Target, a CobB/CobQ-like glutamine amidotransferase domain-containing protein from Bacillota: MRIEILFPEYCNLFGDLGNIMYLKACMPDAEFIETSINSEPVFATEEVNLIYMGPMSERAQEKVIAKLMPYKERIEELIQAKQVFLFTGNAMEVLFREIIDGERTIPGLNIFDFSAVRDYAHRYNGNFYGEFNERKLVGCKTQFTMAYGANEHSFFAKGIRGIGINKNTFYEGVRRKNFYGTYLVGPLLVMNPYFTQYLMYHMGIEEPKLAYAEAIKTAYRQRLTELENKKTAMEKE

Starting binder, a 115-residue nanobody (VHH): QLQLVESGGGLVQAGGSMRLSCAASRNVRSHSMGWHRQAPGKQRELVAKIFNYSIKYADSVKGRFTISRDNTKNTVYLQMNSLKVEDTAVYYCAAYEFLEFKRYWGQGTQVTVSS

The two are predicted to dock like this:
């Protein structure tokens, strides 16, 4: 079991490496491979069970785009081969058609036909309550960017409360086969035991067992109760 | 309570084909679904499993068997081609519930391959 962590020296915002810490606790015998921006990615020539990239600064996105551009076709082949990817926060924008920063347009890898629009004056902070694969899913968003594109047939999670990839849709994130991209951070895996088991299963673990399973399930049920309460505010300061 | 009911088993000549069906009593989109088999005097073994874009086959059936599912009918299928006498077994439908770490089984359907 091999997990590739892309560019953790850049892709480490919002405590999102907590997803990796939790996976280490769930899979203590797995090999976690940290790929530096200055190194060739392991996925370029070798098989791995998960390719992970966390959120990064807006400046770091341009460096990551430049680094991954030569691997566009390899990434497309891996997605078609059902390789498991988890890209959280603005990491998924690296694979979009473009990122719009005021009058400037930054080309992405153009694997997904989406446009990300940066708005540094209006940070969105909020809760999310929705569904993944017909199971309730909870999360947080901290983002300066909204994404625009048709994802009603390719979303990660369908929102019940909160916003999707932008304020005009309930459809959160981008999914293609076993590629999972989402603005949900904070850390997504600890907050969502079903999705964590789902991810581990698709990585090749037949009966995924969660570290701290009872505590995690208790916290999950408490958060569901909180978010089902209409008095709970979704947008936060 | 999830109930699984297999159908489609029976007697078939070697080289023939057969299709098994498994009807679930409720929505199973959030479950890993599969087929297992047990030959006389042997342990139950995985034949095939499917969960969204993850499909896995036992080495002994690759290229001959195909698992599929119809989520609108809550039904899982096993298409078995180029059948061999060694495929003779009771075939069980299975579902795995992740949050409760619980596996559900059907009652099984007999498949007998004659030479």
């Amino acid at each position: 079991m091999r997990i590739e962590i892309l560019f953790p020296e850049y892709c480490n915002l919002f405590g999102d490496l907590g997803n990796i810490m939790y996976l280490k606790a769930c899979m203590p015998d797995a090999e976690f491979i940290e790929t530096s921006i200055n190194s060739e990615p392991v996925f370029a020539t070798e098989e791995v069970n998960l390719i992970y990239m966390g959120p990064m600064s807006e400046r770091a996105q341009e460096k990551v785009i430049a680094k991954l551009m030569p691997y566009k076709e390899r990434i497309e082949e891996l997605i078609q081969a059902k390789q498991v990817f988890l890209f959280t926060g603005n990491a998924m924008e690296v694979l979009f058609r473009e990122i719009i920063d005021g009058e400037r347009t930054i080309p992405g890898l153009n694997i997904f036909d989406f446009s990300a629009v940066r708005d540094y004056a209006h940070r969105y902070n909020g809760n999310f309550y929705g569904e993944f694969n017909e199971r309730k899913l909870v999360g947080c968003k901290t983002q300066f960017t909204m994404a625009y594109g048709a994802n009603e047939h390719s979303f990660f999670a369908k929102g019940i409360r909160g916003i999707g990839i932008n304020k005009n849709t309930f459809y959160e994130g981008v999914r293609r086969k076993n590629f999972y991209g989402t603005y949900l951070v904070g850390p997504l895996l600890v907050m969502n035991p079903y999705f964590t088991q789902y991810l581990m299963y698709h990585m090749g673990i037949e009966e995924p067992k969660l570290a701290y399973a009872e505590a995690i399930k208790t916290a999950y049920r408490q958060r569901l109760t909180e978010l089902e309460n209409k008095k709970t505010a979704m947008e936060k300061e | 309570q999830l109930q699984l009911v297999e159908s489609g088993g029976g007697l078939v000549q070697a080289g023939g084909s057969m299709r098994l069906s498994c009807a679930a009593s409720r929505n199973v989109r959030s479950h890993s679904m599969g087929w297992h088999r047990q030959a006389p005097g042997k342990q139950r073994e995985l034949v095939a499993k499917i969960f969204n874009y993850s499909i896995k086959y036992a080495d002994s059936v690759k290229g001959r068997f195909t698992i599929s599912r119809d989520n609108t009918k809550n039904t899982v299928y096993l298409q078995m081609n180029s059948l061999k006498v060694e495929d003779t077994a009771v075939y069980y439908c299975a579902a795995y519930e992740f949050l409760e770490f619980k596996r559900y089984w059907g009652q099984g359907t007999q498949v007998t391959v004659s030479s």

The site centres on a helical stretch of the target that displays Y194, Q197, Y198, Y201 and H202. Polar and charged target residues lie around it, including R135 on a strand and N133, E134 and E207 in loops. All three of the nanobody's binding loops (CDRs) reach this surface. Residues are numbered sequentially along each chain, without an antibody numbering scheme.

Every structure and binding outcome here is a computer prediction, not a measurement. Each round edits the working design, meaning the best one so far, and is compared with it.

Q: I'm deciding whether to order the S32W variant. Is it predicted to bind better or worse than the starting binder?

A: Worse; predicted binding drops. Binder S32, in CDR1, lies against target Y201 and hydrogen bonds to it. With tryptophan there, the nanobody cannot be placed reliably, so the new contacts are unknown. The large ring may simply not fit. S32 stays.

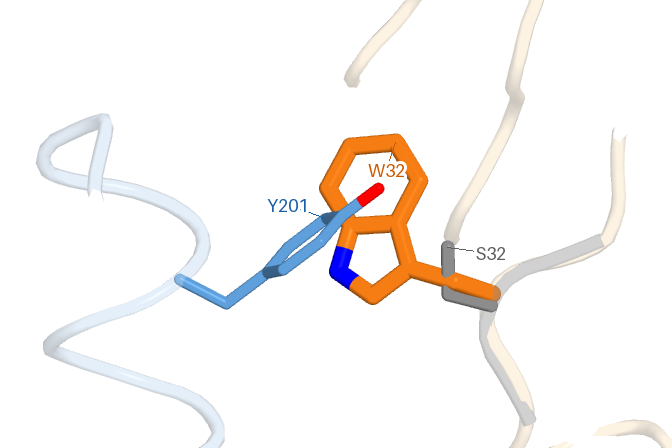
S32W overlaid on the earlier design's pose, with the old side chain in gray, the new one in orange and target Y201 in blue. Dashes in these pictures mark polar contacts in a single prediction; the text counts only contacts that most of the models share.

Q: Is the S32V variant expected to bind the target worse?

A: No, far better. Valine gives up the hydrogen bond but still rests on target Y201. Since tryptophan fares poorly, a small nonpolar group seems to suit this ring. Elsewhere, binder F101 meets target K209, while binder K49, N52 and R103 lose interactions with Y201, Y198 and E207, respectively. S32V enters the working design.

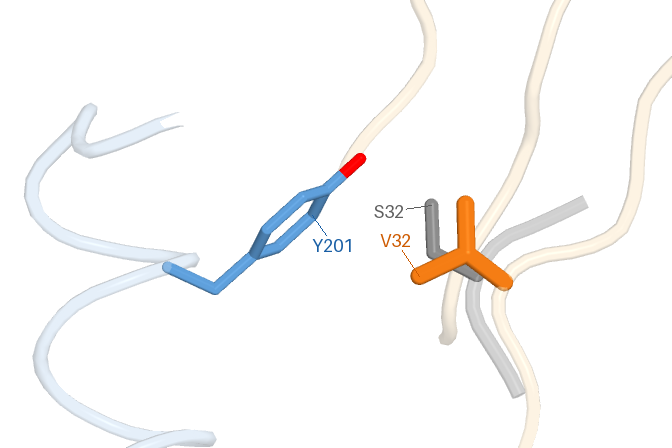
S32V beside target Y201.

Q: What is the expected binding outcome of F98T relative to the working design?

A: Likely much impaired. Binder F98, in CDR3, nestles among target Y194, Q197, Y198 and P208 and has a backbone hydrogen bond to Q197. The threonine variant yields no trustworthy bound arrangement, perhaps because so short a side chain cannot fill the space the ring occupies. F98 is retained.

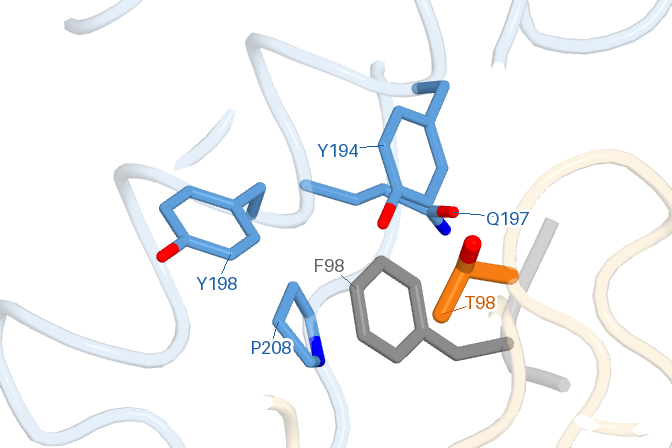
F98T with target Y194, Q197, Y198 and P208.

Q: After F51L, how well is this binder predicted to bind?

A: Probably far better than before. At this CDR2 position, both residues touch target Y198, Y201 and H202 and make a backbone hydrogen bond to H202. Nearby, binder S54 gains contact with H202. Leucine may fit among the target's rings more comfortably than a rigid phenyl group does, though such similar contacts hardly explain the size of the gain. F51L is carried forward.

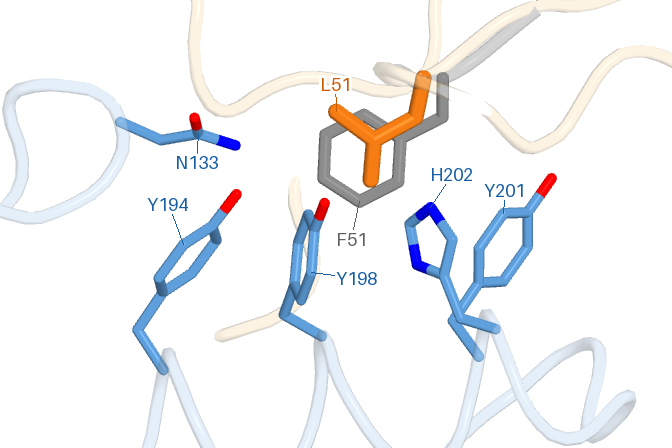
F51L with target Y198, Y201, H202 and their neighbours.

Q: Does L51V compromise predicted recognition of the target?

A: Yes, it is compromised. Valine still touches target Y198 and Y201 but loses both the packing and the backbone hydrogen bond with H202. Among other shifts, binder S30 loses its backbone bond to target Y194. Valine is one carbon smaller than leucine and is plausibly too short to span this patch. L51 stays.

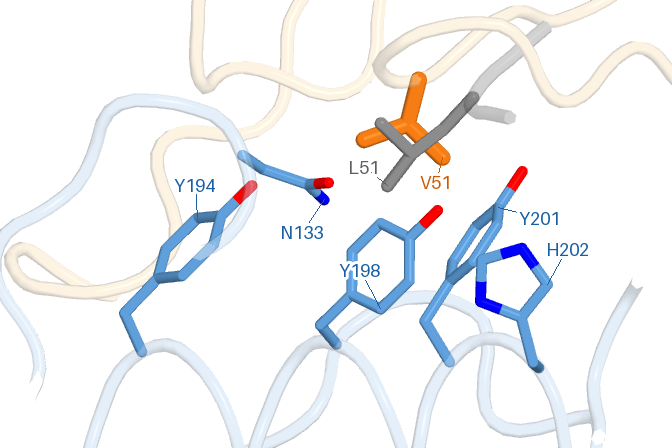
L51V near target Y194, Y198, Y201 and H202.

Q: Suppose I order the S30R variant. Should I expect it to bind better or worse than the working design?

A: Worse; modelled binding drops. Binder S30, in CDR1, hydrogen bonds to target R135. Arginine keeps the backbone bond to target Y194 and reaches N133, but it replaces the bond to R135 with a close approach of positive charges. Repulsion is a likely cause, and the edit is set aside.

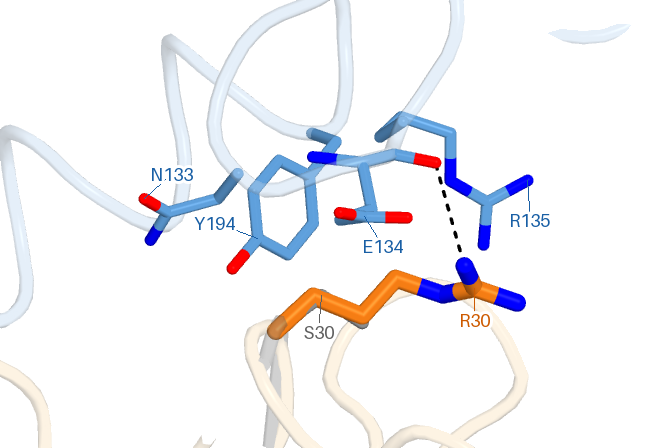
S30R with target N133, E134, R135 and Y194.

Q: Is the K56T/F98H variant predicted to bind the target worse?

A: Yes, far worse. In the working design, CDR2 residue K56 forms a salt bridge with target E206, and F98 lies among target Y194, Q197, Y198, Y201 and P208. The variant has no dependable modelled complex. Losing the charge pair, making the ring more polar, or both could be responsible, and this round cannot separate them. Neither edit is kept.

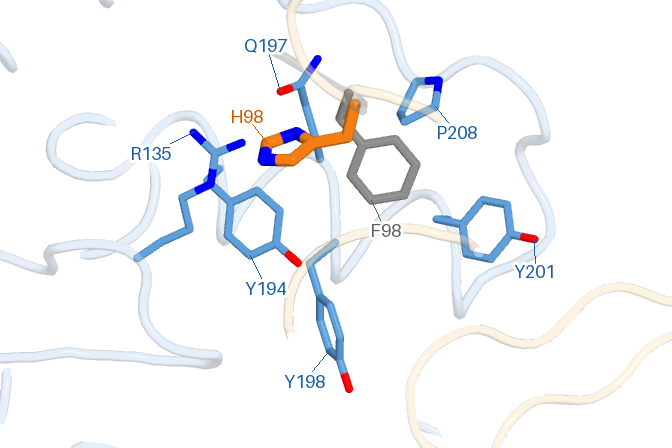
F98H overlaid on the earlier design's pose, among target R135, Y194, Q197, Y198, Y201 and P208.

Q: What binding outcome is expected for N52D/F101D relative to the working design?

A: Likely improved. In CDR2, N52 hydrogen bonds to target N133 and leans on Y198. D52 keeps both interactions and adds a hydrogen bond to Y198 and a salt bridge with target R175. In CDR3, D101 trades the phenylalanine's packing against target P208 and K209 for a salt bridge with K209.

Each new carboxylate thus meets a positive charge, which probably helps, although neither edit can be credited alone. Both join the working design.

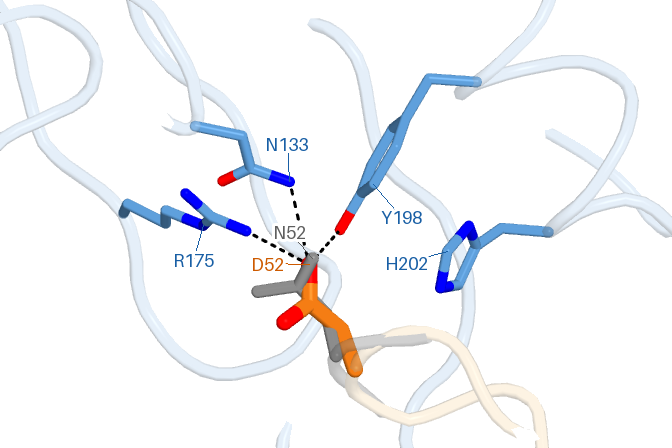
N52D with target N133, R175, Y198 and H202.

Q: After L51I/Y96F, how well is the binder expected to bind?

A: Probably about as well as before. Isoleucine stays against target Y198 and Y201 and, unlike valine, keeps the backbone bond to H202, though it no longer packs there. In CDR3, Y96 touches target E207, whereas F96 has no lasting partner. Binder L99 gains contact with target Y194 and Y220 while D101 loses its salt bridge, so these and other shifts may cancel. The working design is unchanged.

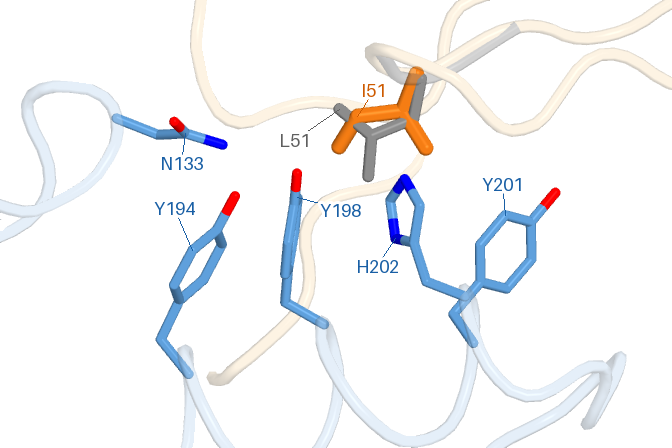
L51I beside target Y198, Y201 and H202.

Q: Is L51F/L99I predicted to compromise recognition of the target?

A: Yes, severely. Position 51 returns to the phenylalanine that ranks far below leucine, this time without the backbone bond to target H202. In CDR3, L99 rests on target P193 and K217 and has backbone bonds to Q197 and K217. I99 rests on Y194 instead and keeps only the bond to K217. Binder E100 also loses its salt bridge with target R221.

The reversion probably contributes, which leaves the effect of L99I itself uncertain. Both leucines stay.

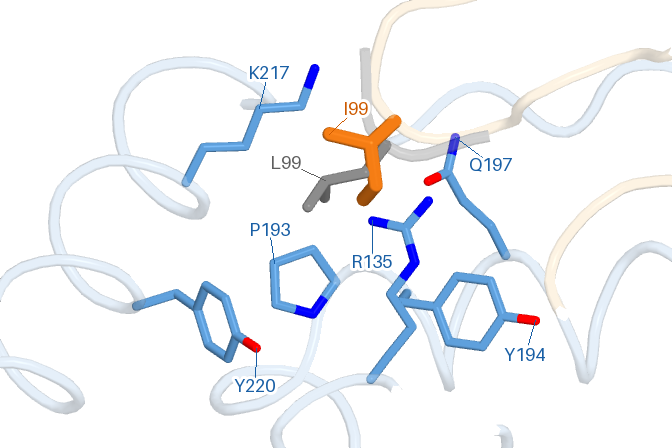
L99I with target P193, Y194, Q197, K217 and Y220.

Q: I'm weighing an order for the K49N variant. Is its predicted binding better or worse than the working design's?

A: Neither, it's about the same. Binder K49, in CDR2, forms a salt bridge with target E206, whereas asparagine only grazes Y201 and E206. The bridge seems to add little, as is common for charge pairs that water can reach. K49 remains.

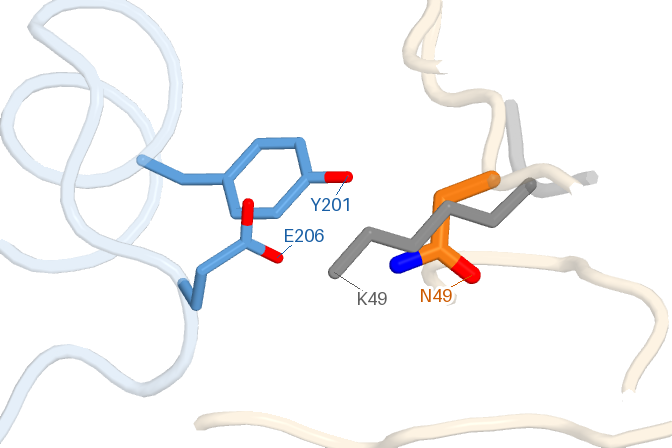
K49N with target Y201 and E206.

Q: Is the D52L variant expected to bind worse?

A: Yes, far worse. Binder D52 hydrogen bonds to target N133 and Y198 and pairs with R175, while leucine makes only faint contact with them. Binder R29 also lets go of N133. Leucine branches much as aspartate does but has no charge or hydrogen-bonding group, which suggests that this spot needs polar chemistry. D52 is retained.

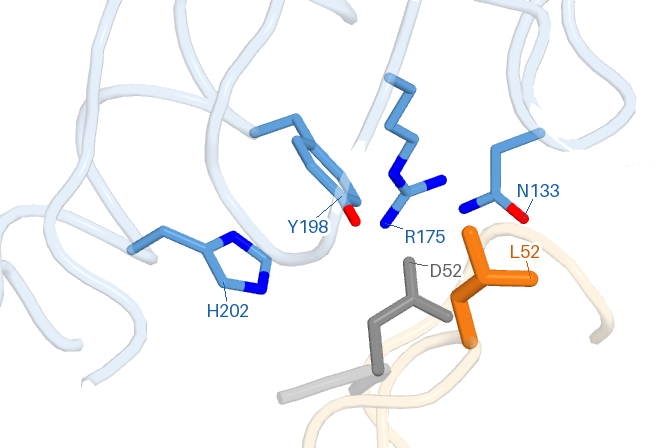
D52L among target N133, R175, Y198 and H202.

Q: What is the expected effect of K49V on binding, relative to the working design?

A: Binding is likely comparable. Valine loses the lysine's salt bridge with target E206 and merely brushes Y201. A polar and a nonpolar replacement are both tolerated, so position 49 appears to carry little of the interface. The edit is not adopted.

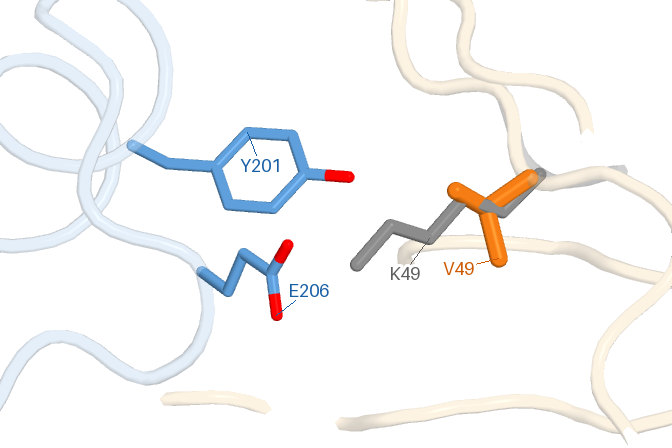
K49V near target Y201 and E206.

Q: After S30T/Y53D, how well is this binder predicted to bind?

A: Probably less well than before. Threonine preserves the serine's hydrogen bond to target R135 and its contacts with Y194. In CDR2, Y53 lies against target K82 and K177, but D53 scarcely reaches K82. The lost tyrosine packing is the more visible change, although the edits are not tested separately. Evidently an acid placed near lysines does not always form a salt bridge. Both edits are dropped.

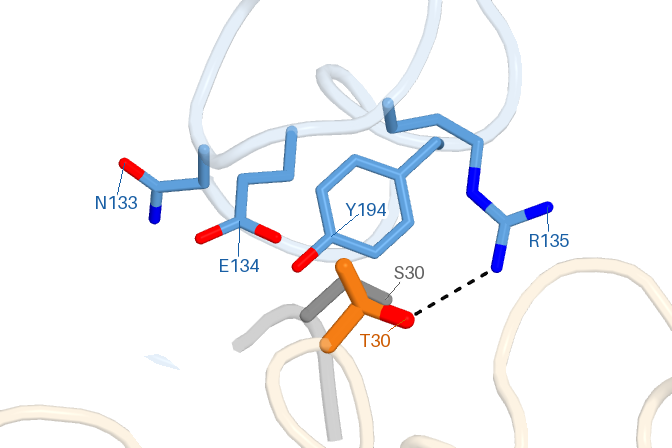
S30T with target N133, E134, R135 and Y194.

Q: Does F98H on its own compromise predicted recognition of the target?

A: No, it is essentially unaffected. Histidine keeps the phenylalanine's packing against target Q197, Y201 and P208, while losing Y194, Y198 and the backbone bond to Q197. Set beside F98T, this suggests that a flat ring is what matters most here.

It also points to K56T, or the combination, as the trouble in K56T/F98H. That remains an inference, because the paired edits are made on an earlier working design. F98 stays.

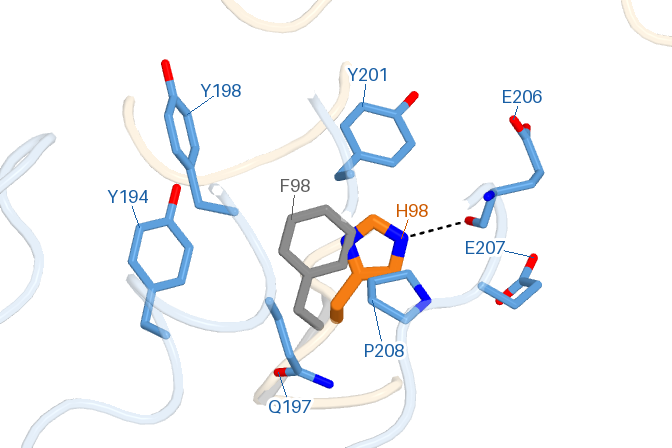
F98H with target Y194, Q197, Y198, Y201 and P208.

The best design overall carries S32V/F51L/N52D/F101D. It is predicted to bind far better than the starting binder, and its interface is modelled with confidence.

Its sequence: QLQLVESGGGLVQAGGSMRLSCAASRNVRSHVMGWHRQAPGKQRELVAKILDYSIKYADSVKGRFTISRDNTKNTVYLQMNSLKVEDTAVYYCAAYEFLEDKRYWGQGTQVTVSS

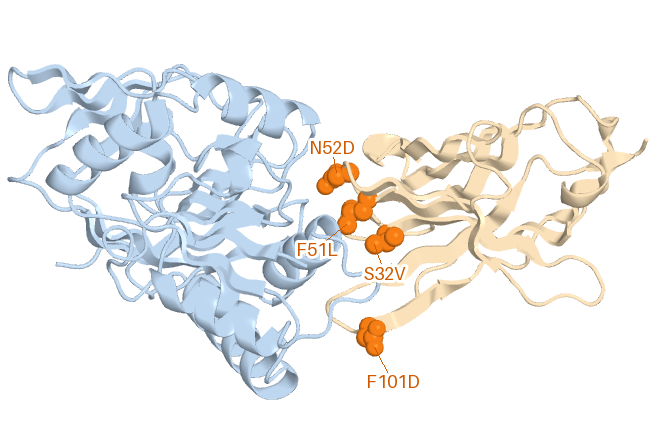
The whole final complex, with the target in pale blue, the binder in pale orange and the side chains of S32V/F51L/N52D/F101D as orange spheres.

Against this target's tyrosine-rich helix, the predictions favor side chains of well-matched size. Binder position 32 does best with a small nonpolar valine on target Y201. Position 51 does best with leucine across target Y198, Y201 and H202, and isoleucine is tolerated alongside Y96F. Position 98 appears to need a ring, either phenylalanine or histidine.

Around that core, the predictions favor polar partners for the target's basic residues: aspartate at binder 52 facing R175, N133 and Y198, and a small hydroxyl side chain at 30 facing R135. Binder Y53, K56, L99 and D101 are sensible to keep, although the evidence for each comes only from paired edits. Position 49 tolerates change, and 96 may too.

The choices to avoid are tryptophan at 32, phenylalanine or valine at 51, a short ringless side chain such as threonine at 98, a nonpolar one at 52, and a positive charge at 30 beside target R135.